# A minibinder for the ATP cone domain-containing protein of Nanosynbacter

The target was the ATP cone domain-containing protein from Nanosynbacter.

Target sequence: MICIKCFHEKTHVTNSRQNKKCPTTWRRHICNQCGYSFTTYEKPAVPLVVISQDGEKNNFSIGKLILSIARSFNHNEKLAGSYSYDLANTIQDKLIHLHNKPTISSQHIAEITHSTLQNFDQIAALQYAAQHNLIISQRKRRRGRPSFSYSEHDSDHSSLQ

Starting binder sequence: SPFEIIDRIIDEMDSEELEELLENPELFKKFIRYLRKKGFSPEQFRYFYDKLDEVAEEKGIPI

This is the structural model for those sequences.
């Protein structure tokens, strides 16, 4: 690996440690020229695999996620253009850090995306839920009712109303 | 116009190129950074996303 300080072509690994909870290995490098020491985090280059409701497996596509988020901003084209990419990156980071498996369901991606949009723009969250047929009914899933800190309108209304 | 540039770029992509762009996160991120360096406005980015969505649907690429 190239040195991050002097850009010399060769560094050598002095220590490696595999994370037992996720497919991440961190390595200690020393530059063969300048002696600078740095740490890297190695992850698989294999894309996250998405499992659809019918069991079909496809590679995770950040482009498809960006487009689905942009469709949720029909009410505000400037927000769509300004933030769809950055929101998708935030969601991708959440998927990688919160999910220690190389596979994830399309439903779980949709749930994380919806949750992220709720924290950013509630109108976009409602449009996303409607477009993805998300039924956020806490009564149907027996999660209990939202507290008074939640709107009484939030569960079934976020699916399309 | 900037919108004509977007149309030309995307309309010239074949199905394989468009699928690679959508599925390769490093390629997509490089493309977005390139457009930001060219000074694309939020409205031009919105148009770019809408155009990608339209052309992918026309070519039968699931999105």
């Amino acid at each position: 690996m190239i040195c991050i300080k002097c850009f010399h072509e060769k560094t050598h690994v002095t220590n490696s440690r595999q994370n037992k909870k996720c497919p991440t290995t961190w390595r200690r490098h020393i530059c063969n020229q300048c002696g600078y020491s740095f740490t890297t985090y190695e992850k698989p280059a294999v894309p996250l695999v998405v499992i659809s409701q019918d069991g079909e497996k496809n590679n995770f596509s950040i482009g498809k996620l960006i487009l689905s988020i942009a469709r949720s901003f029909n009410h505000n084209e400037k927000l769509a253009g300004s933030y769809s990419y950055d929101l998708a990156n935030t969601i991708q980071d959440k998927l990688i850090h919160l999910h220690n498996k190389p596979t994830i369901s399309s439903q779980h991606i949709a749930e994380i995306t919806h949750s992220t949009l709720q924290n950013f723009d509630q109108i976009a969250a409602l449009q996303y839920a409607a477009q993805h047929n998300l039924i956020i009914s806490q009564r149907k899933r027996r999660r209990g009712r939202p507290s008074f800190s939640y709107s009484e309108h939030d569960s079934d209304h976020s699916s399309l109303q | 116009s900037p919108f004509e540039i977007i149309d030309r770029i995307i309309d010239e992509m074949d199905s394989e190129e468009l699928e690679e762009l959508l599925e390769n996160p490093e390629l997509f991120k490089k493309f977005i950074r390139y457009l930001r360096k060219k000074g694309f406005s939020p409205e031009q980015f919105r148009y770019f996303y809408d155009k990608l969505d339209e052309v992918a649907e026309e070519k039968g690429i699931p999105i």

All structures and outcomes described here came from computation, and none was measured in an experiment.

## The binder's tail and helix 4

The first step evaluated I63V, and the resulting binder was predicted to bind far more loosely than the template, meaning the best design so far, here the starting one. I63, at the binder's C-terminus, had rested against target K64. Valine is only one carbon smaller, yet the variant could not be placed on the target with confidence. The tail may have needed isoleucine's full reach.

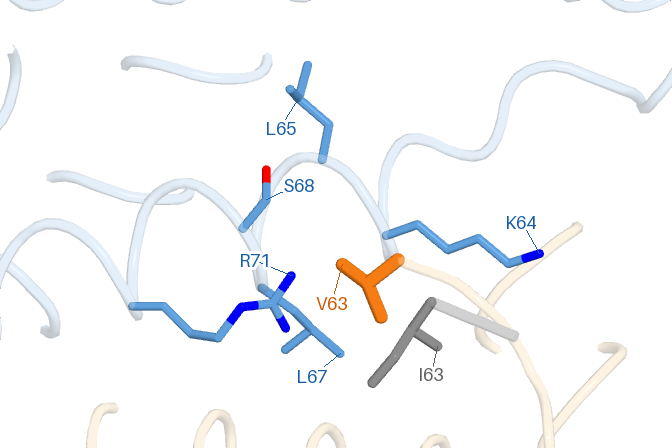
I63V overlaid on the template's pose near target K64 and L67, with the old side chain gray, the new one orange and the target's residues blue. Here and below, any dashes link polar atoms that lie close in one sampled model; a bond that most other predictions lack is treated as absent in the text.

R46Y, compared with the template, produced far looser predicted binding. From binder helix 4, R46 had hydrogen-bonded to target N74 and to the backbone of A70 and F73, while lying against E77 and A80. No reliable complex emerged with tyrosine. A rigid ring with one hydroxyl probably could not replace a flexible arginine, whose tip donates hydrogen bonds in several directions.

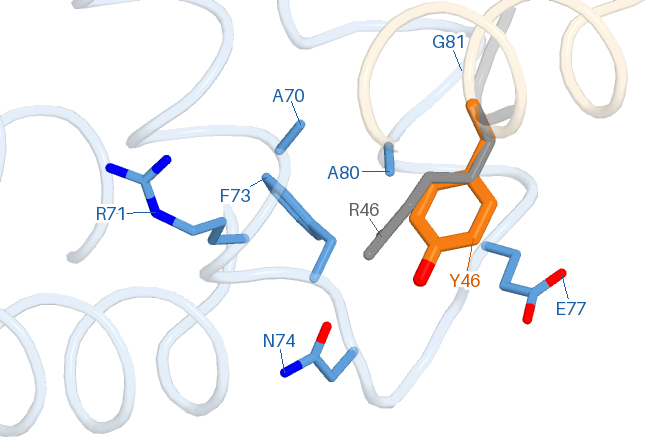
R46Y overlaid on the template's pose, with target A70, F73, N74, E77 and A80.

## The margins of the interface

R33M, when placed in the template, seemed favorable to predicted binding. R33, in binder helix 3, had only grazed target Y85, and methionine made no lasting contact with the target. Binder F28, however, now lay against Y85. Removing a nearby charge may have let the helix settle against that aromatic ring, an indirect benefit. R33M was carried forward.

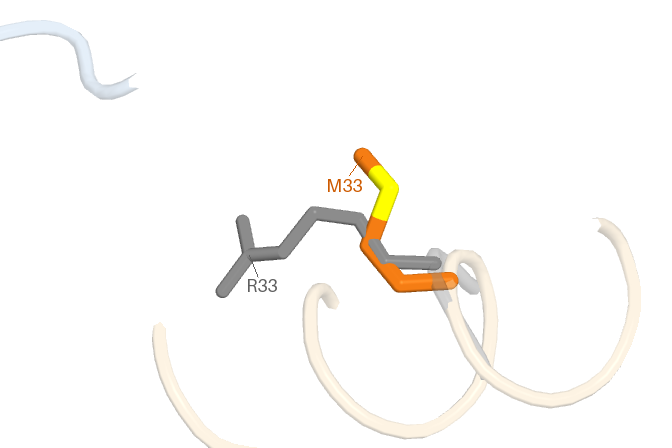
R33M, with the old binder overlaid on the new pose and no target residue close enough to draw.

With F3Y installed, the design proved a superior binder in the prediction. Position 3 lies in binder helix 1, and neither phenylalanine nor tyrosine kept in touch with the target, so the contacts did not explain the gain. F3Y joined R33M in the template.

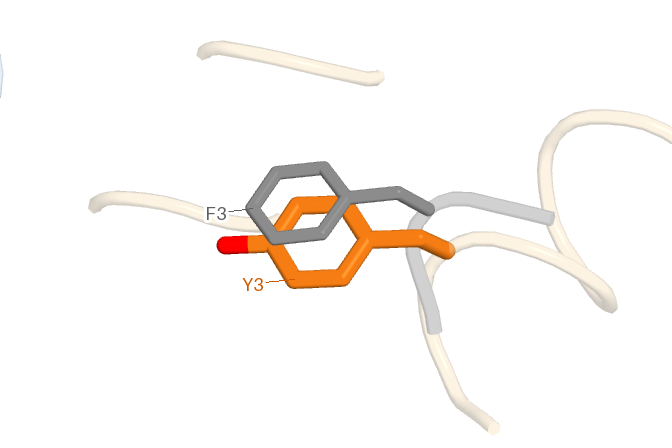
F3Y, with no target residue close enough to draw.

The D50M variant's predicted binding roughly paralleled the template's. Neither side chain at this helix 4 position held a steady contact with the target. Nearby, binder R46 gave up its hydrogen bonds to target N74 and the F73 backbone and formed a salt bridge with E77, an exchange that may have evened out. The template kept D50.

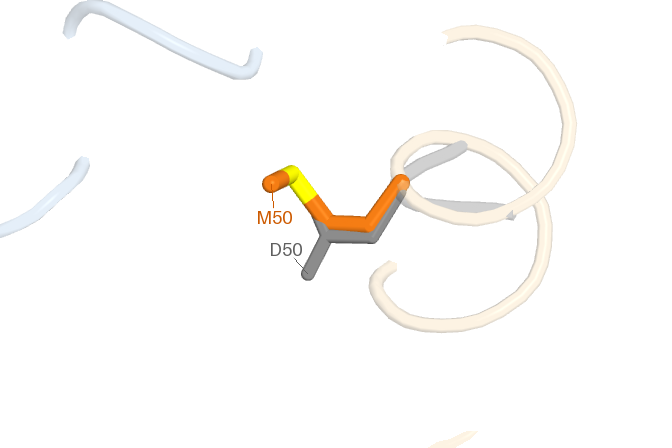
D50M, with no target residue within drawing range.

## Helix 4 and the loop after helix 2

With Y49H swapped in, the binder ended up far weaker in the prediction. Y49 had reached from helix 4 into a largely nonpolar patch formed by target I66, L67, A70 and S84. Histidine is smaller and more polar, so it probably covered that patch poorly while being more costly to remove from water. The variant had no dependable modelled position on the target.

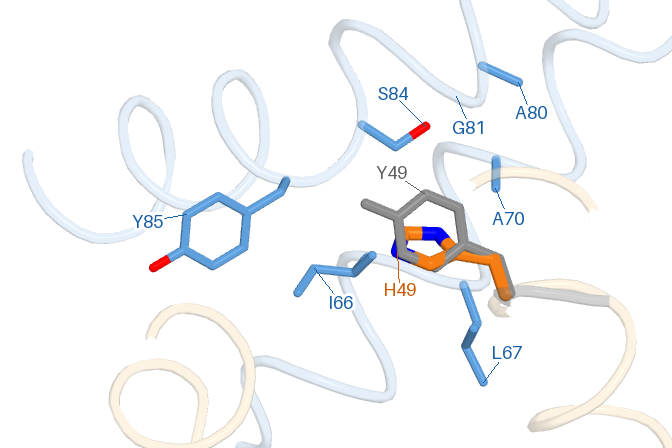
Y49H overlaid on the template's pose, with target I66, L67, A70 and S84.

The next step evaluated D53K, which gave a far looser predicted binder than the template. D53, further along helix 4, had touched target L67 and formed a salt bridge with R71. Lysine reversed the charge, presumably turning attraction to that arginine into repulsion, and the modelled docking became uncertain.

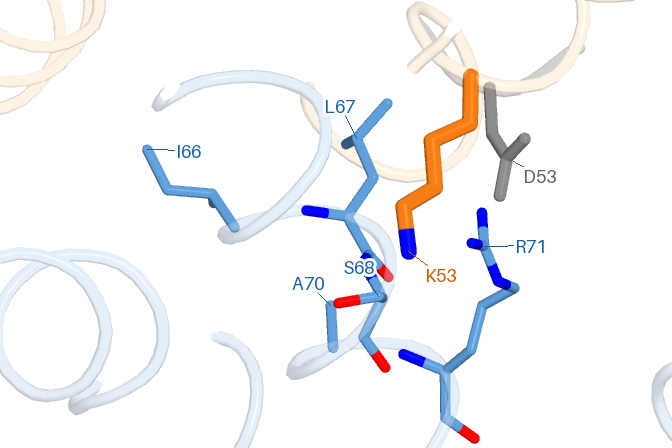
D53K overlaid on the template's pose, near target L67 and R71.

N24Y produced looser computed binding than the template. N24, in the loop between binder helices 2 and 3, had brushed target I62. Tyrosine found no steady partner despite its larger surface, although binder M33 came to rest on target Y85. These small changes did not clearly account for the decline, and N24 stayed.

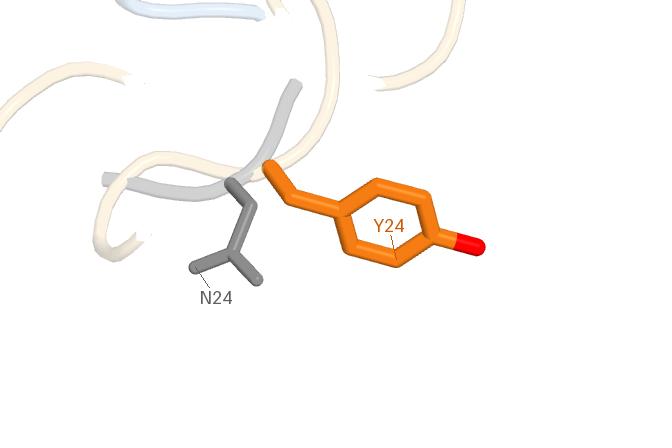
N24Y, with no target residue near enough to show.

D53P, when placed in the template, seemed highly unfavorable to predicted binding. Proline offered no charge to replace the aspartate's salt bridge with target R71, and no convincing complex was obtained. It also lacks the backbone NH that helps hold a helix together, so it may have distorted helix 4. What it shared with lysine was the loss of the negative charge.

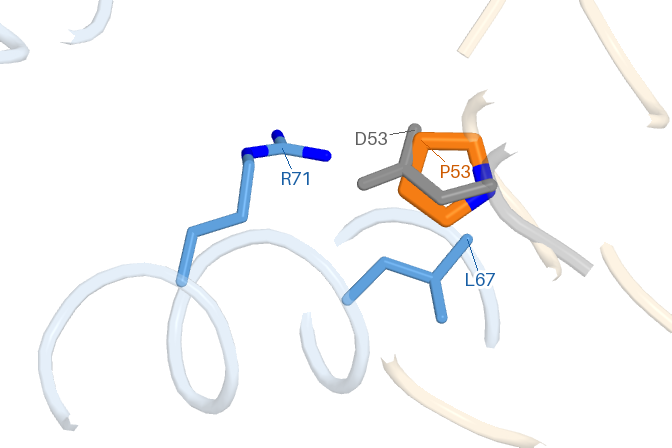
D53P overlaid on the template's pose, beside target L67 and R71.

## Around the target's G63 and G81

With L22Y installed, the design was predicted to be a far inferior binder. L22, in binder helix 2, had lain against target G63, with its backbone hydrogen-bonded to S61 and to the G63 backbone. Glycine has no side chain, so a partner can approach very closely. Tyrosine has the same backbone groups as leucine, but its ring may have prevented that approach, and the variant's placement was unreliable.

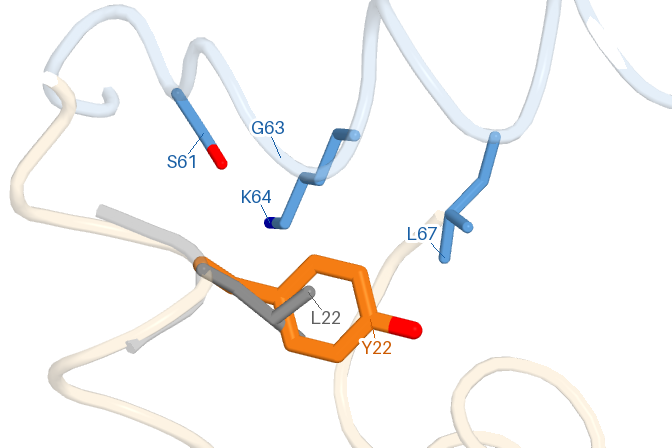
L22Y overlaid on the template's pose, with target S61, G63, K64 and L67.

The F45L variant underperformed the template in predicted binding. F45, in helix 4, had covered target G81. Leucine still touched that glycine, and binder R36 gained a hydrogen bond to the backbone of target S82, but this did not compensate. A broad, flat ring probably covered the exposed stretch of helix better than a branched side chain could.

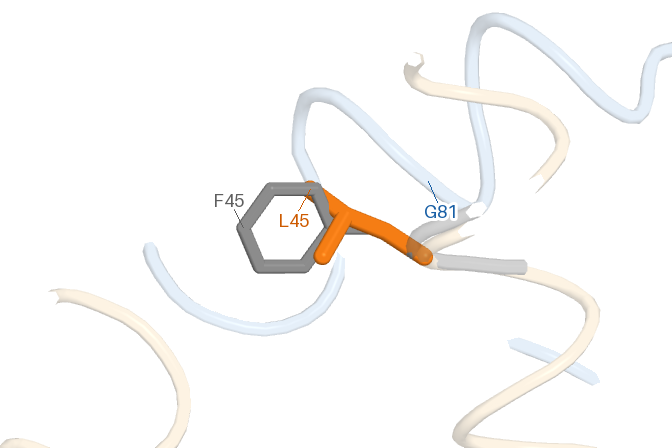
F45L, facing target G81.

Swapping in F28N left the binder far weaker in the prediction. From helix 3, F28 had spanned target G63, I66 and Y85. Asparagine is short and polar, so it probably left a gap and placed an amide against surfaces offering few hydrogen-bond partners. The calculation gave no trustworthy arrangement of the two proteins.

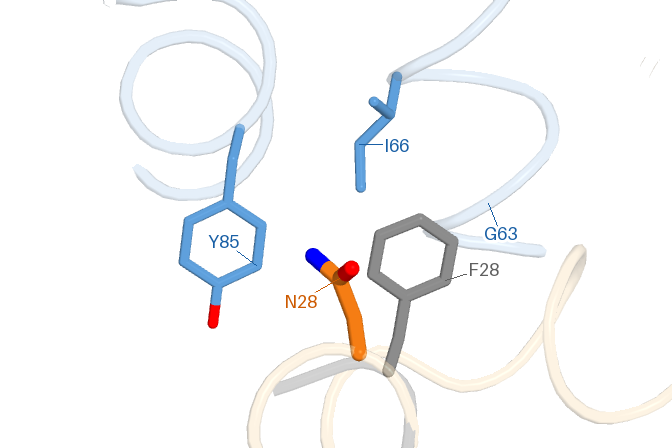
F28N overlaid on the template's pose, with target G63, I66 and Y85.

The following step evaluated E23Q, and the resulting binder was predicted to be about as tight as the template. E23, in helix 2, had made glancing contact with target F60 and S61, and glutamine made similarly faint contact with N59 and S61. The negative charge apparently contributed little at this edge. E23 was retained.

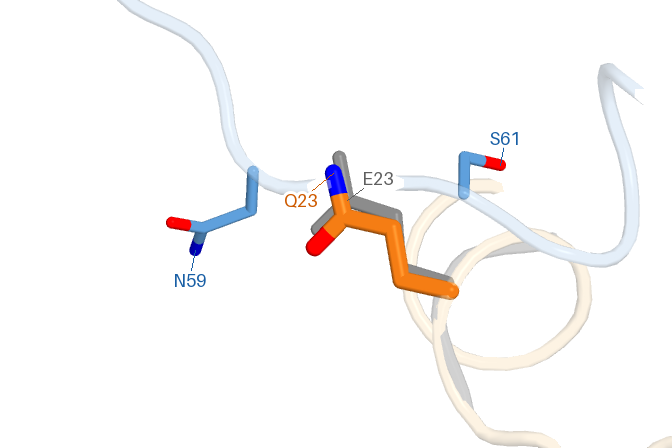
E23Q, beside target N59 and S61.

## Near the target's L67, Y85 and R71

L52F, compared with the template, produced far looser predicted binding. L52, in helix 4, had nestled against target L67. Phenylalanine preserved the nonpolar character, yet the variant could not be docked with confidence. Its larger, stiffer ring may have crowded either the target or the binder's own core.

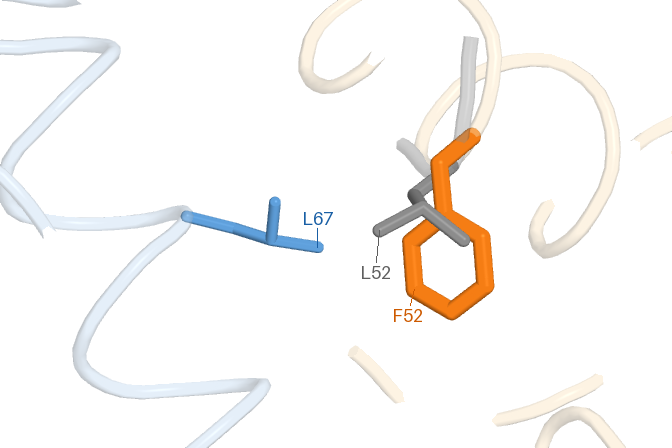
L52F overlaid on the template's pose, next to target L67.

I32L, when placed in the template, seemed strongly unfavorable to predicted binding. Like the isoleucine before it, the leucine in helix 3 lay against target Y85, but binder R36, one turn away, lost its salt bridge with target D86. The two side chains differ only in where they branch, so a small change in packing may have shifted the helix enough to break that pair.

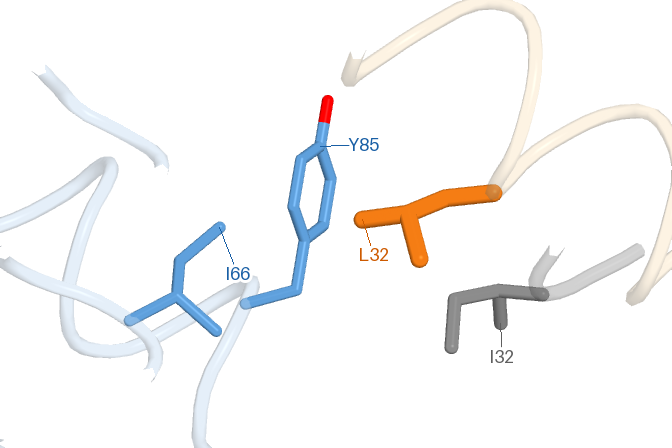
I32L, with target I66 and Y85.

With L22V installed, the design proved a far inferior binder in the prediction. Leucine's contact with target G63 and its backbone hydrogen bonds to S61 and G63 gave way to an uncertain placement of the whole binder. Valine is shorter, branches next to the backbone and is less suited to helices. Since the larger tyrosine had also fared badly, leucine's particular shape probably helped position that backbone.

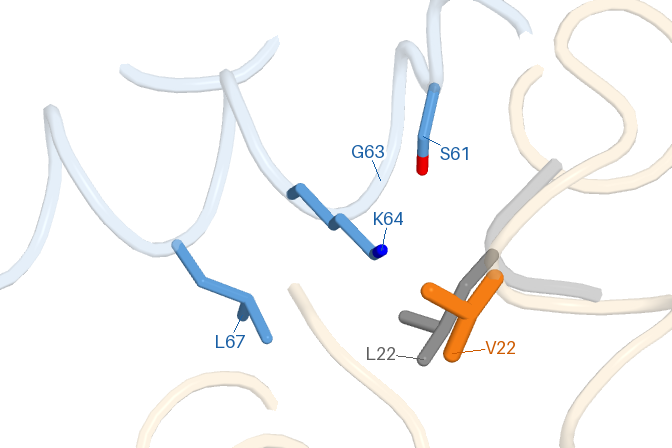
L22V overlaid on the template's pose, with target S61, G63, K64 and L67.

The D53E variant outperformed the template in predicted binding. Aspartate had touched target L67 and paired with R71, whereas glutamate kept the salt bridge and lay against R71 itself. Both position 53 and binder L52 lost contact with L67. Unlike lysine and proline, glutamate preserved the negative charge, and its extra methylene probably allowed a more comfortable pairing with the arginine. It also generally suits helices better than aspartate. D53E was carried forward.

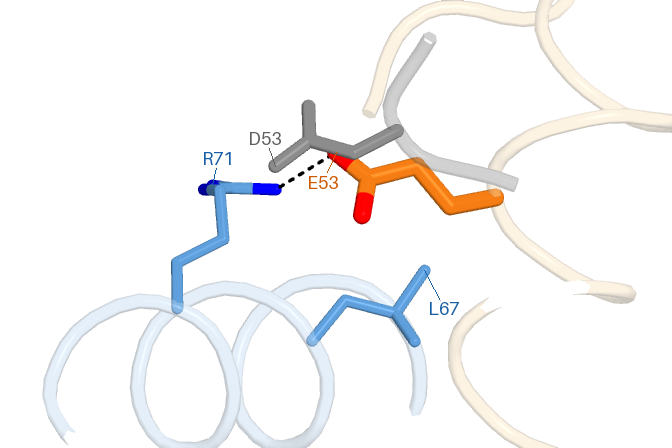
D53E, with target L67 and R71.

## What this target wants from a binder

The best design overall combined F3Y, R33M and D53E. It was predicted to bind far better than the starting design, and its interface was modelled with confidence.

Final binder sequence: SPYEIIDRIIDEMDSEELEELLENPELFKKFIMYLRKKGFSPEQFRYFYDKLEEVAEEKGIPI

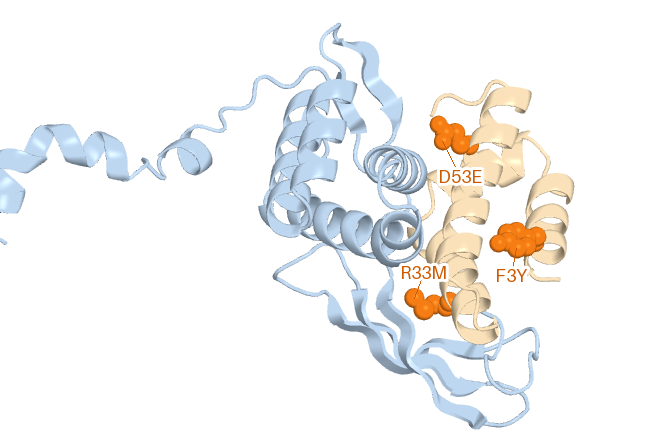
The whole final complex, with the target pale blue, the binder pale orange and the side chains that differ from the start shown as orange spheres.

The predictions favored a closely fitted nonpolar center. Aromatic rings suited binder F28 against target G63, I66 and Y85, F45 over G81, and Y49 on the patch around I66, L67 and A70. Aliphatic positions were particular about shape: leucine was preferred at 22, where the backbone bonded to the target's S61 to G63 stretch, and isoleucine at 32 against Y85 and at 63, which finally rested on L67. Leucine was also preferred to phenylalanine at 52, although that position no longer packed against the target in the final model.

Around this center, the predictions favored arginine at binder position 46 to donate hydrogen bonds to target N74 and the A70 backbone, and an acid at 53, preferably glutamate, to pair with R71. The salt bridge from binder R36 to target D86 also appeared worth preserving. At the margins, M33 and Y3 helped without steady contacts of their own, while the substitutions tried at 23 and 50 made little difference.

The predictions disfavored smaller or more polar replacements for the central rings, bulky aromatics at 22, 24, 46 and 52, and lysine or proline at 53. Even conservative exchanges among leucine, isoleucine and valine were very costly in the modelled interface, so a side chain's shape deserved as much attention as its hydrophobicity.